Side-chain swaps in a nanobody against a DpnD/PcfM-like protein

The target is a DpnD/PcfM-like protein from Pseudomonadota: MRSDVLRRDVVVEVIVQYPNGCENFATKMEAERYINANLEEEVPTAAWVEEINGKKKYDLQLIEENGEIRIAD

The starting nanobody, numbered sequentially rather than by an antibody scheme: QVQLVETGGGLVQPGGSLKLSCAASGSTYSIAAMGWYRQAPGKQRELVATMLTSTRSKSEDSVKGRFTISRDNAKNTVYLQMNSLKPEDTAVYYCNAIPYTPSGEQYWGQGTQVTVSS

All structures and outcomes here are computed predictions, not measurements, and real binding may differ.

Say we engineer Leu52→Phe and Ser54→Glu into the binder's CDR2. Gain, loss, or no real change in binding? A predicted gain. Leu52 rests against target Glu40, and the larger phenylalanine also reaches Leu39 on the same helix. Glu54 gives up serine's hydrogen bonds to target Glu64. The added nonpolar contact may outweigh that loss, though neither swap is tested alone. This design becomes the reference, the best so far.

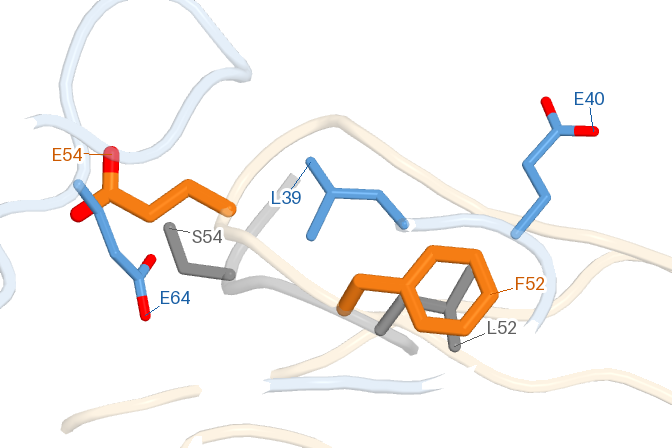
Leu52→Phe and Ser54→Glu, with old side chains gray, new ones orange, and target Leu39, Glu40 and Glu64 blue. Here and below, any dashes link polar atoms that lie close in one sampled model; the discussion ignores those that don't recur across predictions.

Do Ile98→Arg and Tyr100→Phe in CDR3 improve, impair, or maintain binding? They are predicted to maintain it. Arg98 loses isoleucine's contact with target Pro19 and only grazes Val43. Without a hydroxyl, Phe100 drops the hydrogen bond to target Glu64 and lies against Pro44, Leu62 and Ile69. Gains and losses may cancel, and the reference stays.

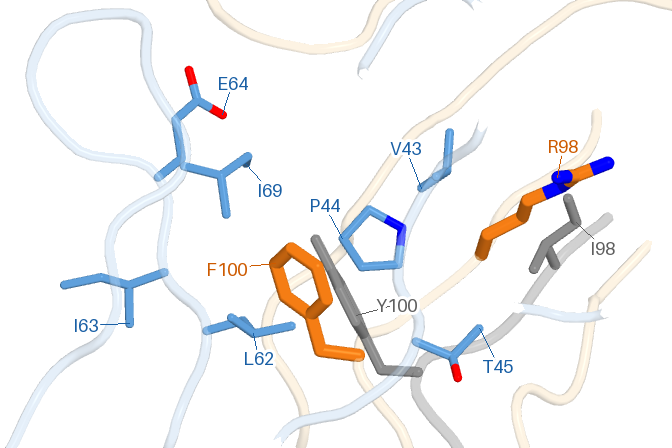
Ile98→Arg and Tyr100→Phe with target Val43, Pro44, Leu62, Glu64 and Ile69.

Is a variant combining Ala32→Leu in CDR1 with Ile98→Arg and Tyr100→Phe a poorer binder than the reference? No, it is predicted to be better. Alanine touches only target Val43, whereas leucine spans Val43, Pro44 and Leu62. Binder Phe100 now lies along target Pro44 through Ala47 and against Leu62. Only Leu32 separates this round from the previous one, so it earns the credit in this setting, probably by filling out a hydrophobic patch. All three swaps enter the reference.

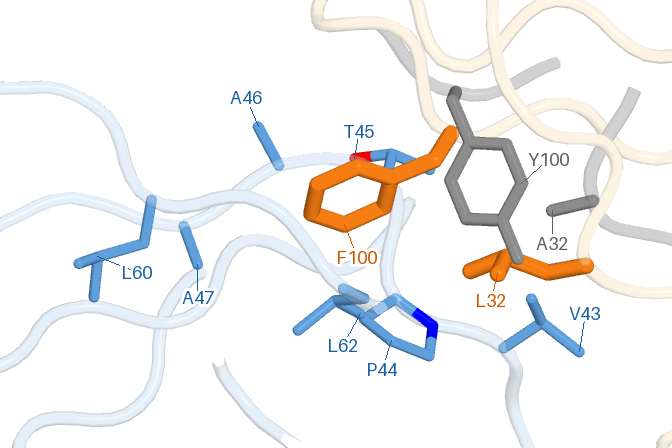
Ala32→Leu and Tyr100→Phe with target Val43 through Ala47 and Leu62.

Relative to the new reference, would Ala33→Thr and Thr55→Asn be expected to raise or lower binding? Lower it, most likely. Binder position 33 only brushes target Val43 either way. Asn55 still touches Gly67 in a target loop but loses threonine's hydrogen bond to its backbone. Binder Lys58 and Pro102 also lose hydrogen bonds, suggesting a wider shift in fit.

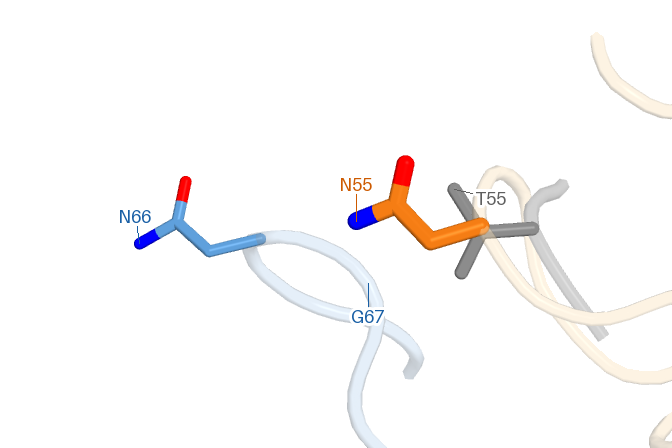
Thr55→Asn beside target Asn66 and Gly67.

Would the nanobody bind better or worse after Leu32→Trp and Arg56→Leu? Far worse, the prediction suggests, and it cannot be placed reliably on the target. Tryptophan may be too bulky for the space Leu32 fills. Leucine at 56 cannot reproduce arginine's salt bridge to target Glu40 or its hydrogen bond to the Asn36 backbone.

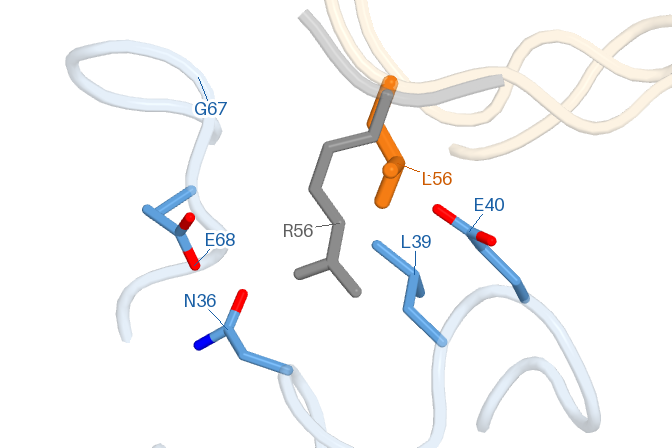
Arg56→Leu, overlaid on the earlier design's pose, with target Asn36, Leu39 and Glu40.

Say we introduce Ala33→Thr and Thr101→Ser. Gain, loss, or no real change? A large predicted loss. Thr33 only skims target Leu39 and Val43, while Ser101 loses the backbone-to-backbone hydrogen bond with Thr45 in a target strand. Binder Lys58 and Pro102 again lose their hydrogen bonds. Both rounds with Thr33 fare poorly, hinting that a branched side chain there disturbs the fit.

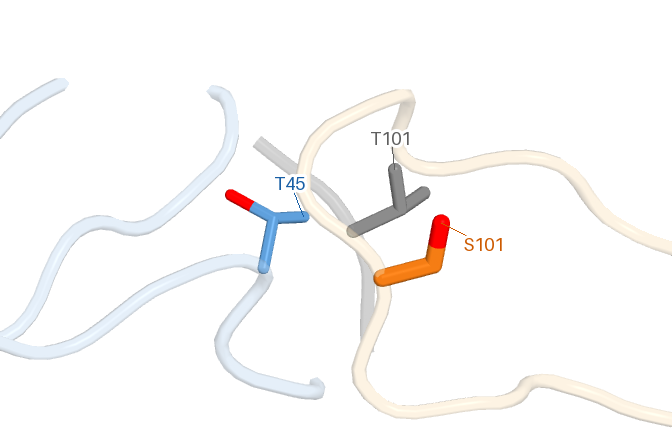
Thr101→Ser beside target Thr45.

Do Pro99→Val and Thr101→Ser improve, impair, or maintain binding? The expectation is that they maintain it. Pro99 has no lasting target contact, and valine merely grazes target Thr45. Ser101 keeps the backbone bond to Thr45 this time, so threonine's methyl group seems dispensable here. Neither swap is carried forward.

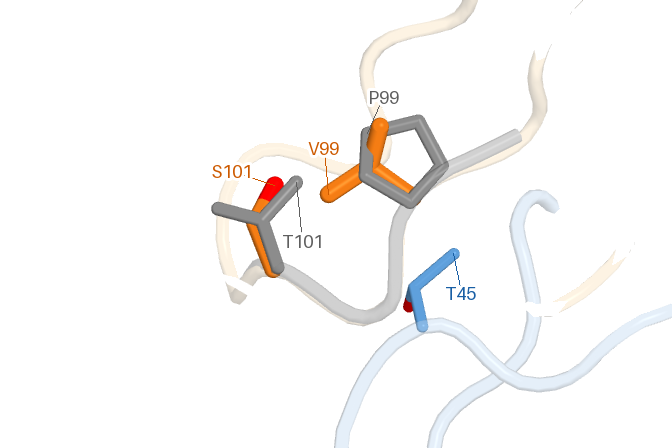
Pro99→Val and Thr101→Ser with target Thr45.

Is the variant with Tyr29→Phe, Thr55→Asn and Thr101→Ser a poorer binder than the reference? Yes, it is predicted to be much poorer. Neither ring at binder position 29 engages the target steadily. Asn55 again lacks the hydrogen bond to target Gly67, and Ser101 slips from target Thr45. Loosening CDR2 and CDR3 together may explain the drop.

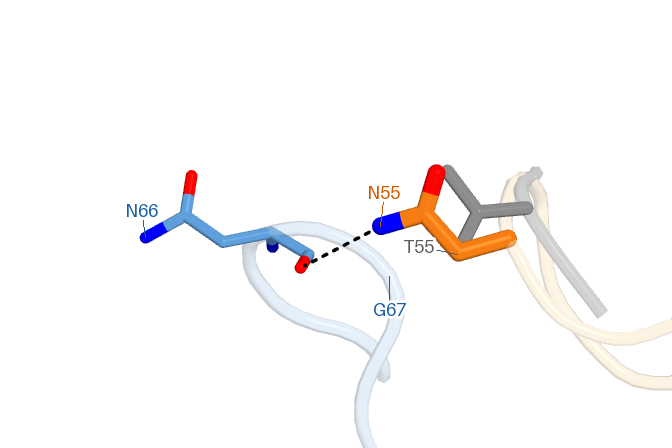
Thr55→Asn with target Asn66 and Gly67.

Would Leu32→Glu, Arg56→Tyr and Phe100→Glu be expected to raise or lower binding? Lower it sharply, with no dependable bound arrangement. Leu32 and Phe100 both cover target Pro44 and Leu62, a nonpolar surface where burying carboxylates is probably costly. Tyrosine also lacks the positive charge that pairs Arg56 with target Glu40.

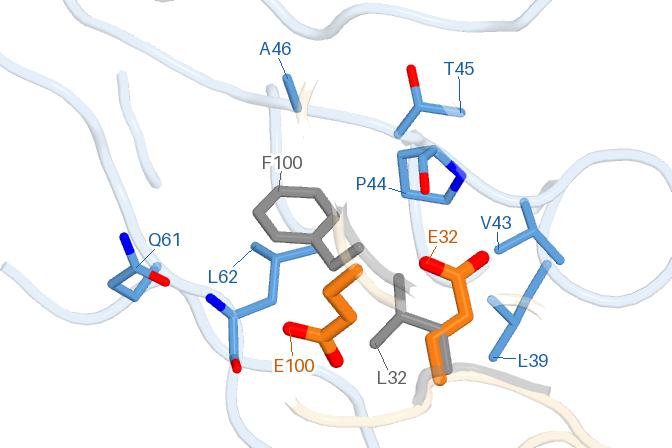
Leu32→Glu and Phe100→Glu, overlaid on the earlier design's pose, with target Val43, Pro44 and Leu62.

Would binding be better or worse after Leu32→Gly, Phe52→Tyr and Thr101→Ser? Much worse, as modelled, and the new contacts are uncertain. Glycine removes the side chain that covers target Val43, Pro44 and Leu62. Tyrosine adds a hydroxyl where Phe52 meets target Leu39, Glu40 and Val43. Either could upset the hydrophobic packing.

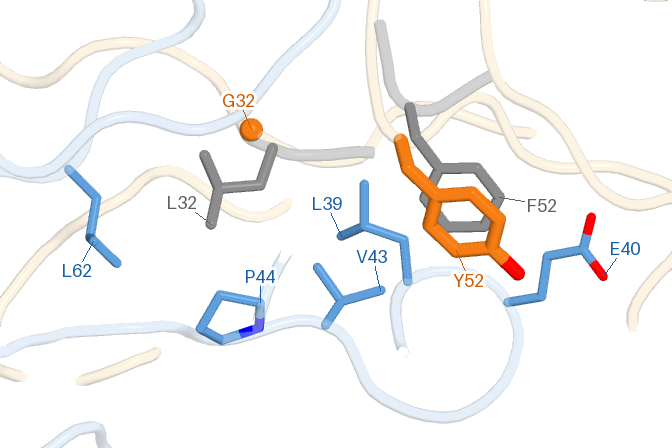
Leu32→Gly and Phe52→Tyr with target Leu39, Glu40, Val43, Pro44 and Leu62.

Say we build in Thr53→Met, Thr101→Ser and Gly104→Phe. Gain, loss, or no real change? A large computed loss. Met53 reaches target Leu62 and Ile63, Phe104 settles against target Gln17 and Thr45, and Ser101 keeps its backbone bond. However, binder positions 53 and 55 both lose hydrogen bonds to target Gly67. Extra contact apparently fails to make up for releasing that loop.

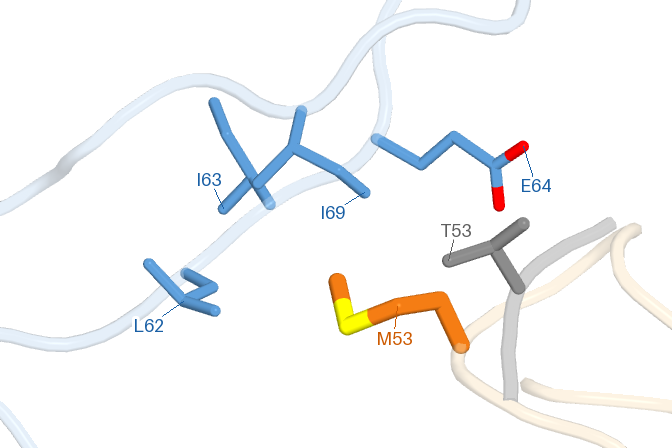
Thr53→Met, with the old binder overlaid on the new pose, near target Leu62, Ile63, Glu64 and Ile69.

Do Phe100→Pro and Pro102→Ile improve, impair, or maintain binding? They are predicted to impair it severely, and no convincing complex emerges. In the reference, Phe100 covers target Pro44 through Ala47, while Pro102 touches target Ala46 and hydrogen-bonds through its backbone to Gln17. Removing the aromatic ring and relocating a rigid proline plausibly costs both packing and CDR3 shape.

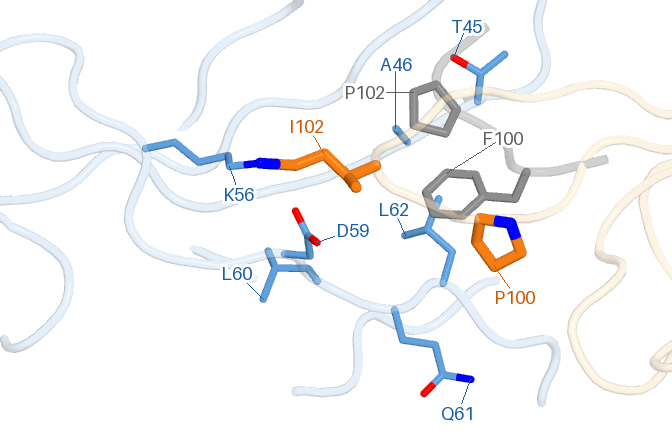
Phe100→Pro and Pro102→Ile with target Thr45, Ala46 and Leu62.

Is the variant with Ser30→Gln, Thr53→Ser and Phe100→Met a poorer binder than the reference? Yes, far poorer by prediction, with its placement unresolved. Ser30 hardly meets target Leu62, so its contacts explain little. Serine at 53 may lose threonine's packing against target Glu64 and Ile69, and flexible methionine may be a poor substitute for Phe100's flat ring.

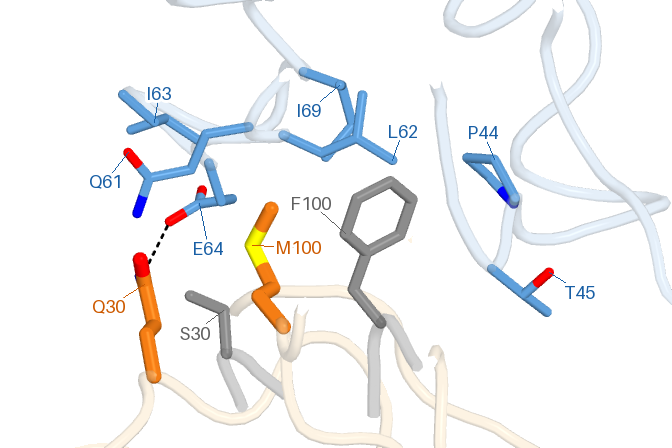
Ser30→Gln and Phe100→Met with target Pro44, Thr45, Leu62 and Ile69.

Relative to the reference, would Ala33→Gly, Glu54→Leu and Arg98→Gln be expected to raise or lower binding? Lower it greatly, leaving no trustworthy pose. Glu54 hydrogen-bonds to target Glu64 and Gly67 despite sharing Glu64's negative charge, and Arg98 leans on target Val43. Leucine may suit that polar spot badly, and glycine may loosen CDR1, but the causes cannot be separated.

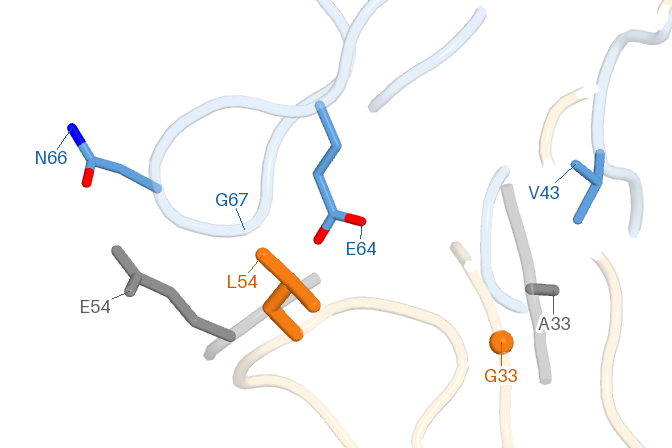
Ala33→Gly and Glu54→Leu with target Val43, Glu64, Asn66 and Gly67.

Would the nanobody bind better or worse after Leu32→Phe and Thr55→Ser? Far worse, according to the prediction. Phe32 holds none of leucine's contacts with target Val43, Pro44 and Leu62, and Ser55 loses the hydrogen bond to target Gly67. Binder Arg56's salt bridge and Thr101's backbone bond also disappear. Shape seems to matter at 32 alongside hydrophobicity.

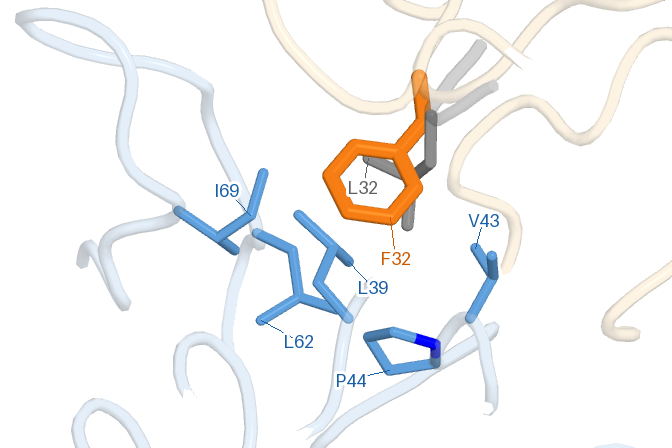
Leu32→Phe with target Val43, Pro44 and Leu62.

Say we make Leu32→Ala, Phe52→Ile and Glu54→Ser. Gain, loss, or no real change? A large predicted loss, without a reliable docking position. Two swaps restore starting residues, including an alanine that earlier reaches only target Val43. Branched isoleucine may also fail to span target Leu39, Glu40 and Val43 as Phe52 does.

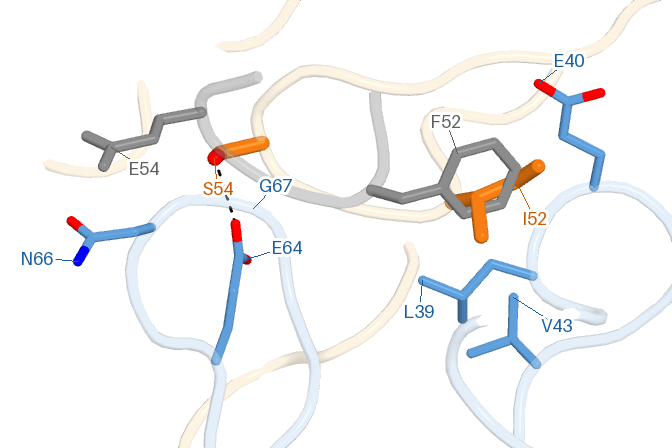
Phe52→Ile and Glu54→Ser with target Leu39, Glu40, Val43, Glu64 and Gly67.

The best design overall comes from the third round and carries Ala32→Leu, Leu52→Phe, Ser54→Glu, Ile98→Arg and Tyr100→Phe. It is predicted to bind far better than the start, with moderate confidence in its modelled interface.

Its sequence is: QVQLVETGGGLVQPGGSLKLSCAASGSTYSILAMGWYRQAPGKQRELVATMFTETRSKSEDSVKGRFTISRDNAKNTVYLQMNSLKPEDTAVYYCNARPFTPSGEQYWGQGTQVTVSS

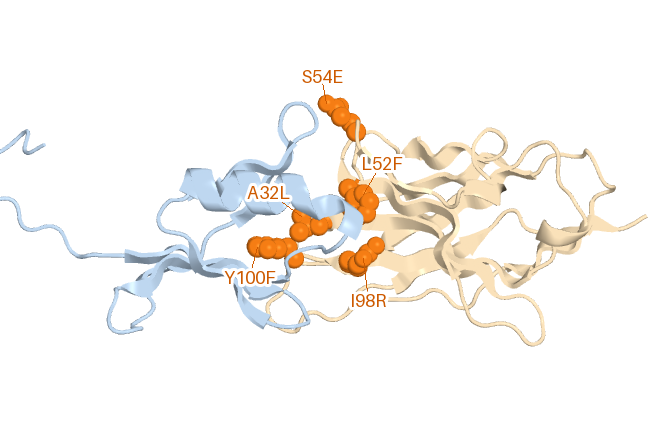
The final complex, with the target pale blue, the binder pale orange, and side chains that differ from the start as orange spheres.

For this target, the predictions favor a well-fitted nonpolar cover over Leu39, Val43, Pro44 and Leu62, supplied by binder Leu32, Phe52 and Phe100. The evidence is clearest for a medium-sized aliphatic side chain at 32. The aromatic rings at 52 and 100 are supported only by combined swaps.

Around that patch, they favor polar anchors. Binder Thr53, Glu54 and Thr55 hydrogen-bond to the target backbone at Gly67. Positively charged binder Arg56 and framework Arg71 pair with target Glu40 and Glu64, respectively, and binder Lys58 bonds to the target backbone at Glu40. The binder's backbone at 101 and 102 holds target Thr45 and Gln17, so CDR3 side chains should preserve that loop's shape.

The predictions argue against tiny, aromatic or charged residues at binder position 32, against losing the ring at 100 or the positive charge at 56, and against trading the hydrogen bonds at target Gly67 for extra bulk. Each warning rests on swaps made together, so none is a firm verdict on a single residue.